Scientist: The target is ragulator complex protein LAMTOR3 homolog isoform X1, from Gordionus sp. m RMFG-2023.

Target sequence: MELENILKSFVTNHKNLHAIIYHDKEGIIILKAFDQAITENIITIDFLNIFNLSTHQINKIGMGDIKKLLITLKNYQIIQFNKDKVILTAIISKNSNMGFFLNLDEELNELSSLLQSFV

Starting minibinder: MSRRERKRRRLKEILAELAEYLQRIAGVESAAKARIRAVVDDDPDNTYIKFTVHNKNDDDDDDEITLELFLKADDR

Nothing here was measured; all structures and effects on binding are computed predictions.

How is predicted binding affected by L71I in the binder?

Colleague: Negatively. The leucine, on the binder's third strand, rests against target M63 and I66. With isoleucine, the complex has no reliable placement, so contacts can't explain the loss. The starting design remains the parent.

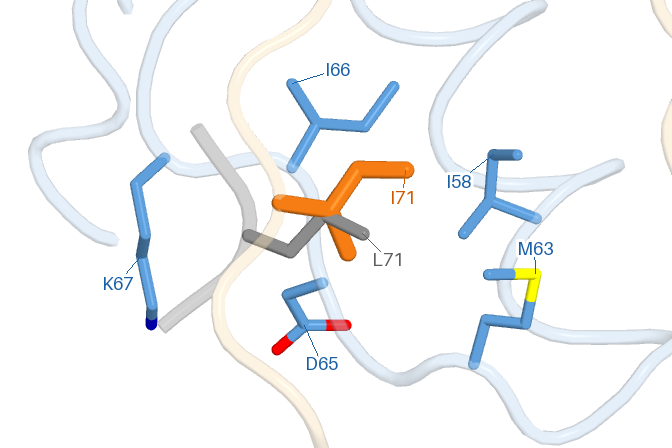
L71I near target M63 and I66, with the old side chain gray, the new one orange and target residues blue. In every panel, a dashed line is a polar contact in that particular model; the text counts only contacts that most of the models share.

Scientist: Does A26L/A73K tend to improve or spoil binding?

Colleague: It's predicted to improve it. Binder A26, in the first helix, only grazes target L73, whereas leucine reaches both F47 and L73, plausibly filling a hydrophobic gap. Binder loop position 73 has no steady contact before or after. Neither substitution is isolated, and both enter the parent.

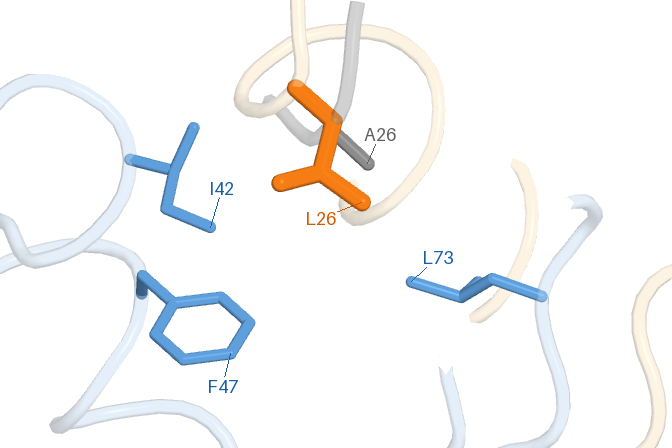
A26L with target I42, F47 and L73.

Scientist: Would E68D/F70W/L71I bind less well than the parent?

Colleague: No, it's predicted to bind better. All three sit on the third strand. Binder D68 keeps the backbone hydrogen bond to target L70. Binder W70 keeps its backbone bonds to target K67 and K68, and its larger ring covers L70 as well as K68 and L102. Binder I71 meets target I58, G64, D65 and I66, where this parent's leucine meets only I66. L71I lost alone, so its effect may depend on context. All three carry forward.

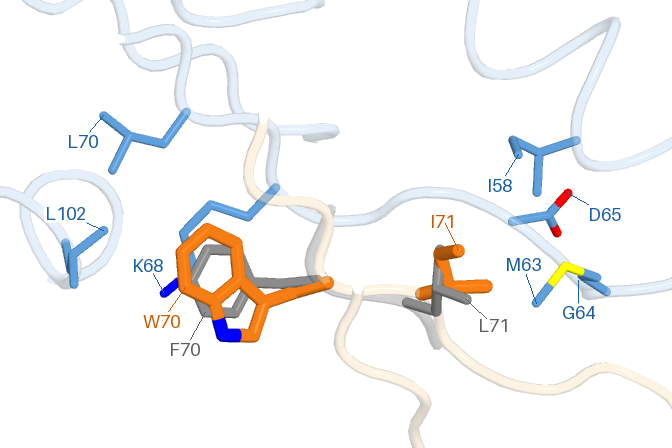
F70W and L71I with target I58, G64, D65, K68, L70 and L102.

Scientist: What does I14Q/L18Y/T66Q do to binding?

Colleague: Predicted binding falls sharply. In the binder's helix, I14 lies against target Q57 and I61, which glutamine only brushes. Y18 adds a hydrogen bond to target S54 and contacts with L53 and Q57, while strand residue Q66 keeps the backbone bond to target T72. Lost hydrophobic cover on target I61 may outweigh the gains. The parent stays.

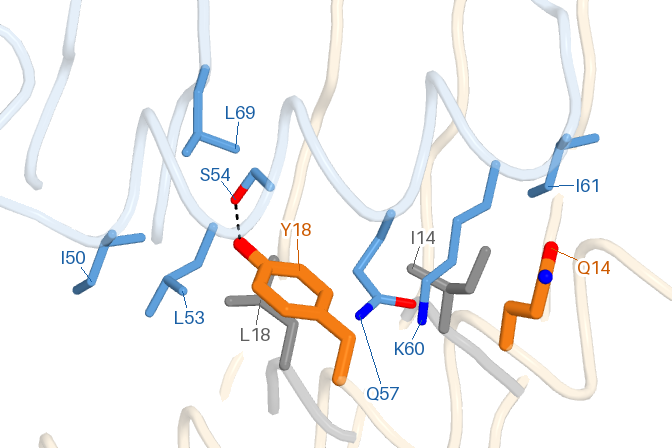
L18Y and I14Q with target L53, S54, Q57 and I61.

Scientist: Tell me whether I14W/I25L/K72L helps or harms.

Colleague: It does great harm in the prediction, leaving no dependable pose. In the parent, I14 touches target Q57 and I61, helix residue I25 touches target D46 and I50, and strand residue K72 bonds to target D65 through the backbone. Tryptophan may be too bulky, but any of the three could be responsible, and none is kept.

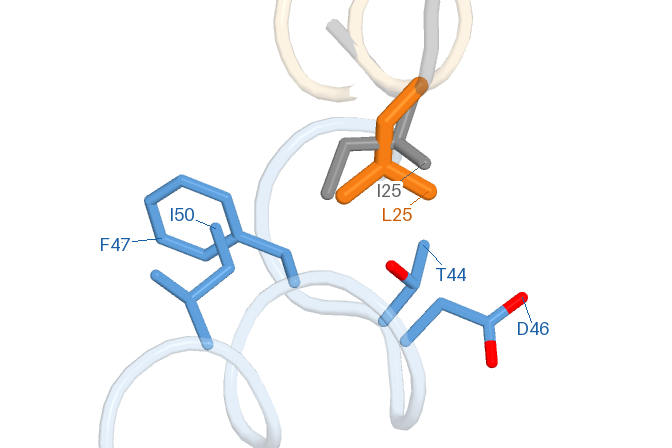
I25L with target D46, F47 and I50.

Scientist: Would L69S/W70K be a weaker binder than the parent?

Colleague: Yes, it's predicted to be much weaker, with no settled placement. Binder L69 sits against target I66 and L69, and binder W70 covers target K68, L70 and L102. Serine and lysine probably strip too much hydrophobic surface from the strand, so we keep the parent.

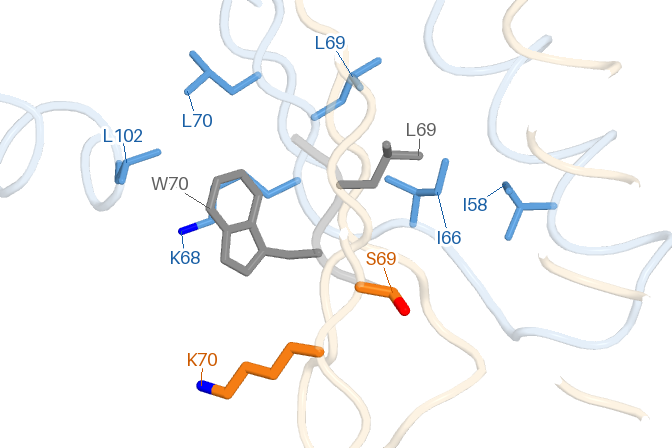
W70K and L69S, laid onto the earlier design's pose, with target I66, K68, L69, L70 and L102.

Scientist: How does binding respond to L22I?

Colleague: Positively, in the prediction. This helix position touches target I50 and I71 with either side chain, and binder I65 now reaches target I71 too. Branching nearer the backbone may fit this hydrophobic patch more snugly, though the contacts change little. This becomes the parent.

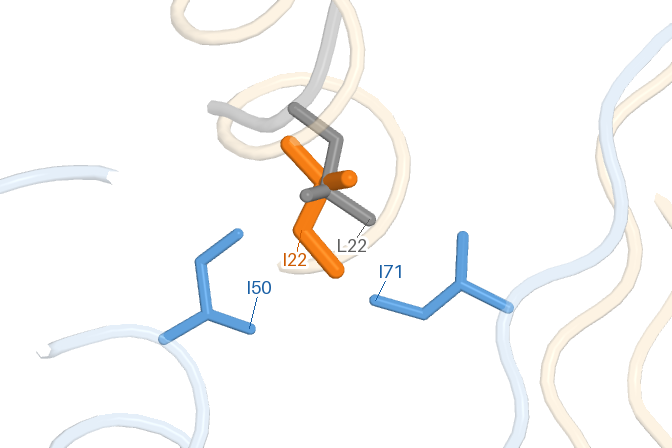
L22I with target I50 and I71.

Scientist: Does W70E improve binding or spoil it?

Colleague: It's predicted to spoil it badly, and no trustworthy pose emerges. Glutamate might seem suited to target K67 and K68, but it gives up the ring covering K68, L70 and L102. Phenylalanine and tryptophan both serve here, so I infer that hydrophobic bulk matters more than charge pairing. Binder W70 stays.

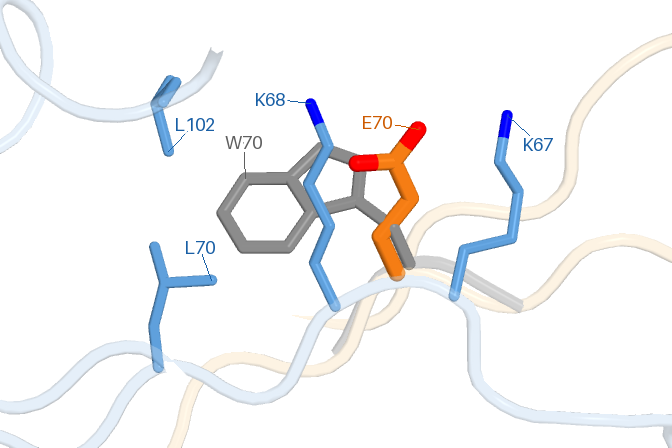
W70E with target K67, K68, L70 and L102.

Scientist: Would K33N/K72R/D74P fall short of the parent?

Colleague: No, it's expected to bind better. Binder loop residue D74 sits near target D65, a like charge; proline removes that pairing and nestles against target M63 and G64. Binder R72 keeps the backbone bond to target D65 and leans on K67. Binder loop position 33 has no steady contact either way. Relieved repulsion is plausible, though not isolated. All three join the parent.

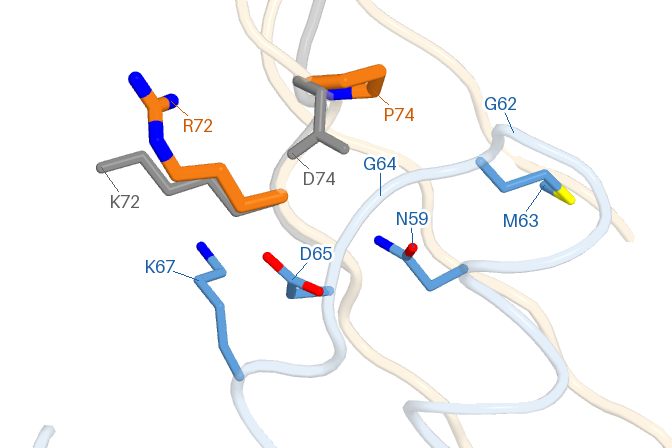
K72R and D74P with target M63, G64, D65 and K67.

Scientist: How is binding affected by N57D/D58T/I65V?

Colleague: Negatively, by prediction. Binder loop positions 57 and 58 have no steady target contact in either design. On the third strand, I65 spans target I71 and L73, while the shorter valine reaches only L73. That lost reach may be the cost, and the parent stands.

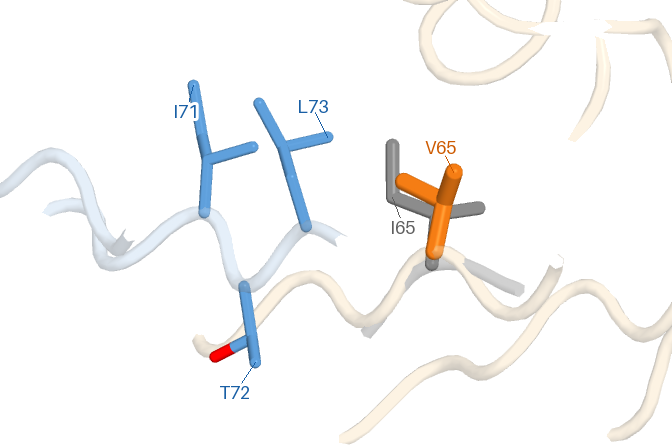
I65V with target I71, T72 and L73.

Scientist: Is L67N likely to help or hurt?

Colleague: It's predicted to hurt greatly, with no credible pose. Binder L67, on the third strand, presses against target I71. Burying a polar amide there would probably be costly, and asparagine may also destabilize the strand. The leucine stays.

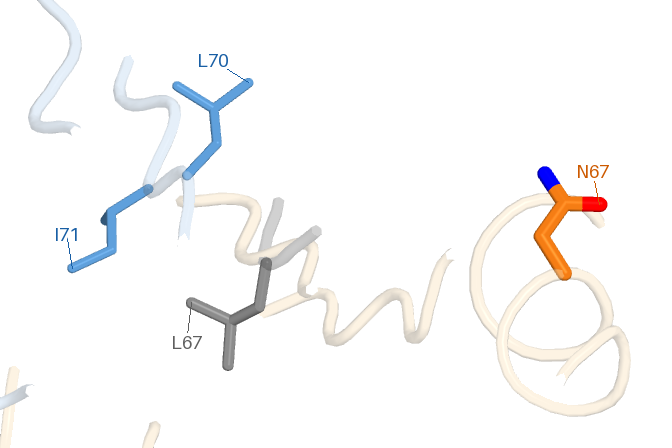
L67N, laid onto the earlier design's pose, with target L70 and I71.

Scientist: Would I14E/V39I/T47S bind less well than the parent?

Colleague: Yes, far less well in the prediction. Binder E14 still touches target I61, but puts a charge against a hydrophobic side chain. Position 39, on the binder's first strand, stays out of contact, and S47, on the second, loses a faint touch on target M63. Binder N46 also loses its hydrogen bond to target K67. I suspect the glutamate, but can't separate them. Nothing is kept.

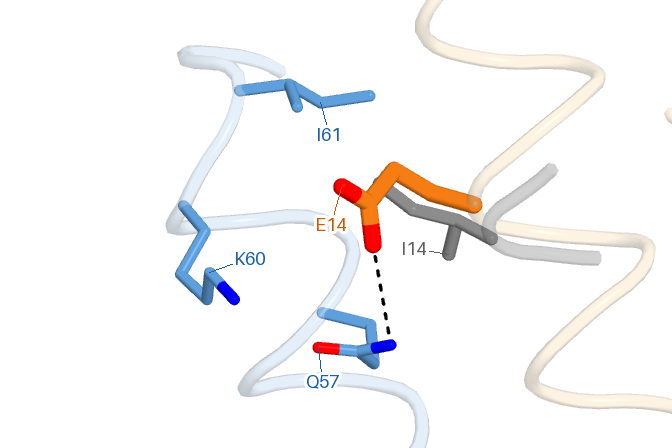
I14E with target Q57, K60 and I61.

Scientist: What happens to binding with K7I/K73I?

Colleague: Predicted binding drops steeply. Binder helix position 7 only skims target I61 either way, and I73 loses the lysine's light touch on target M63 and G64. Elsewhere, binder L18, L26 and I65 each lose a contact while others form. These small changes don't explain so large a drop. The parent is unchanged.

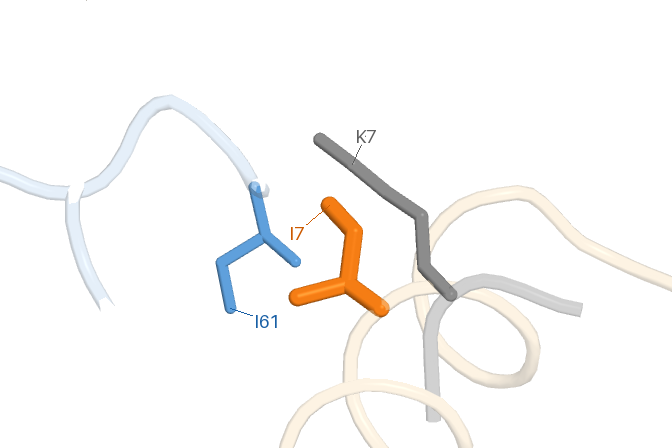
K7I with target I61.

Scientist: Does I14L/L69H/P74Y tend to improve or spoil binding?

Colleague: It's predicted to spoil it severely, and the complex has no reliable arrangement. In the parent, I14 meets target I61, L69 meets target I58 and I66, and P74 meets target M63 and G64. Polar histidine between two isoleucines is one suspect, echoing the serine tried there, but neither was tried alone. All three are dropped.

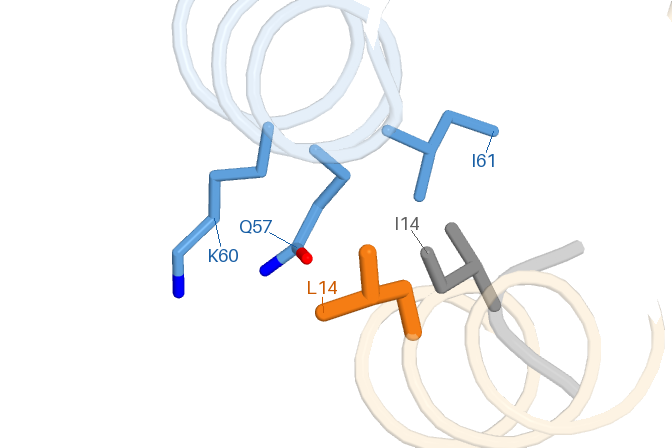
I14L with target Q57, K60 and I61.

Scientist: Would R10V/K73E bind more weakly than the parent?

Colleague: Yes, much more weakly, as modelled. The long side chain of binder helix residue R10 lies along target I61, which valine scarcely reaches. Binder E73 loses the light contact with target M63 and G64, and adds negative charge to a loop near target D65. Either could matter, and the parent stays.

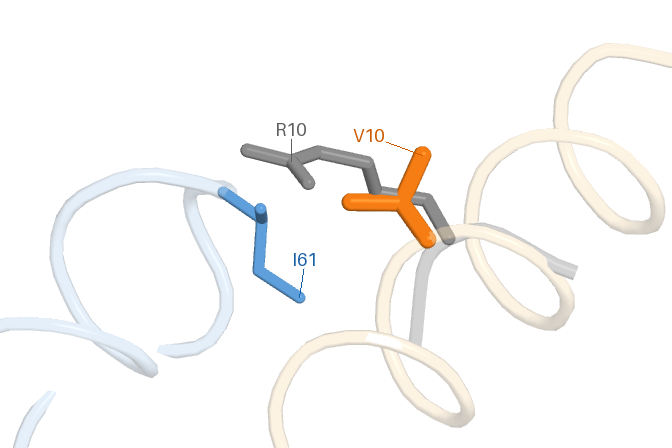
R10V with target I61.

Scientist: How does I71L/K73L affect binding?

Colleague: Very negatively, in the prediction. Binder L71 keeps target I58, M63 and I66 but loses G64, and binder L73 skims M63 and G64 as lysine did. That hardly accounts for the drop. Every replacement of binder K73 has come in a losing variant, hinting that its charge helps, though none was isolated. Neither is kept.

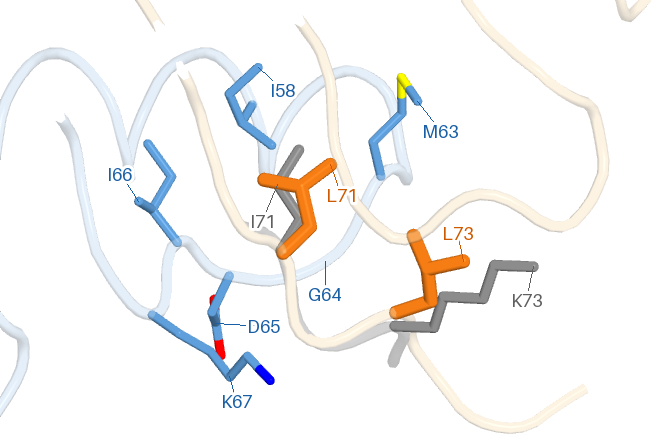
I71L and K73L with target I58, M63, G64 and I66.

Scientist: Tell me whether R10M/L11I/I71N improves or spoils binding.

Colleague: It's predicted to spoil it heavily, without a believable pose. The parent's helix residues R10 and L11 cover target I61, with L11 also on M63, and its I71 sits among target I58, M63, G64 and I66. Asparagine seems ill suited to that mostly hydrophobic pocket, though the helix substitutions may contribute. The parent remains.

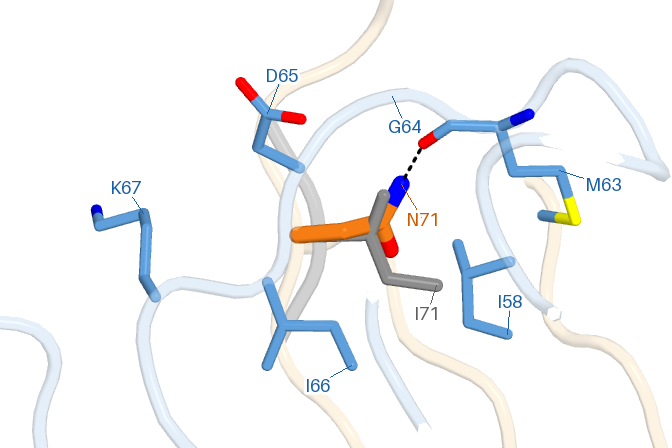
I71N with target I58, M63, G64 and I66.

Scientist: Would I14M/T66R/R72F bind less well than the parent?

Colleague: Yes, it's predicted to bind far less well, and the pose shifts. Binder M14 adds target Q57 and I58 to its I61 contact, but binder R66 loses the backbone bond to target T72. Binder F72 leaves target D65 for K67, K68 and L102, where the parent's W70 sits. The strand appears to slip out of register, perhaps drawn by the new aromatic ring. The variant is dropped.

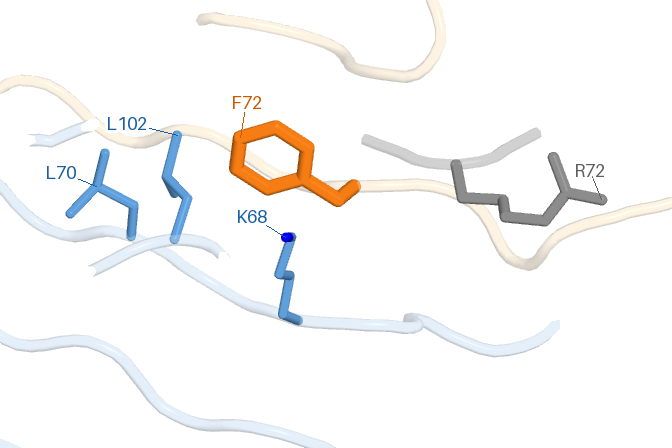
R72F, with the old binder laid onto the new pose, and target K68, L70 and L102.

Scientist: Which design is best overall, and what does this target want?

Colleague: The best comes from the K33N/K72R/D74P round and also carries L22I, A26L, E68D, F70W, L71I and A73K. It's predicted to bind far better than the start, with a confident interface.

Final sequence: MSRRERKRRRLKEILAELAEYIQRILGVESAANARIRAVVDDDPDNTYIKFTVHNKNDDDDDDEITLDLWIRKPDR

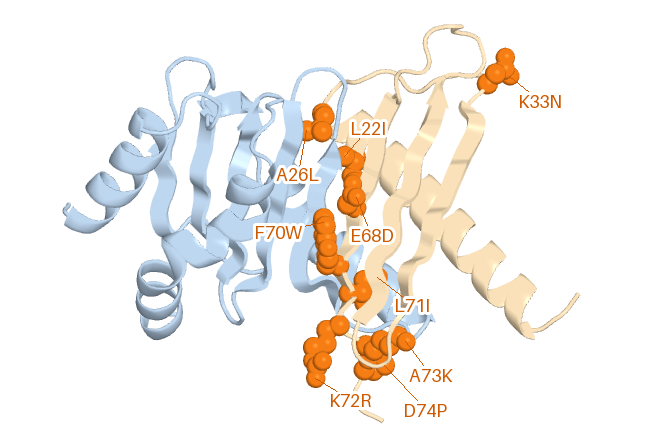
The final complex, with the target pale blue, the binder pale orange and side chains that differ from the start as orange spheres.

The predictions favor a binder strand paired with the target's, with backbone bonds from binder positions 66, 68, 70 and 72 to target T72, L70, K67/K68 and D65. They favor aliphatic side chains at binder 65, 67, 69 and 71, covering target L73, I71, I66, I58 and M63, and a large aromatic at 70, over target K68, L70 and L102.

On the binder's helix, they favor I22 and L26 against target I50, I71 and F47, and keeping R10, L11 and I14 around target I61. At the strand's end, they favor binder R72, K73 and P74, though the evidence comes from combined substitutions.

They disfavor polar replacements at binder 67 and 70 most clearly. Less certainly, they disfavor polar residues at 69 and 71, replacing I14, acidic residues near target D65, and a second aromatic at 72 that could shift the strand.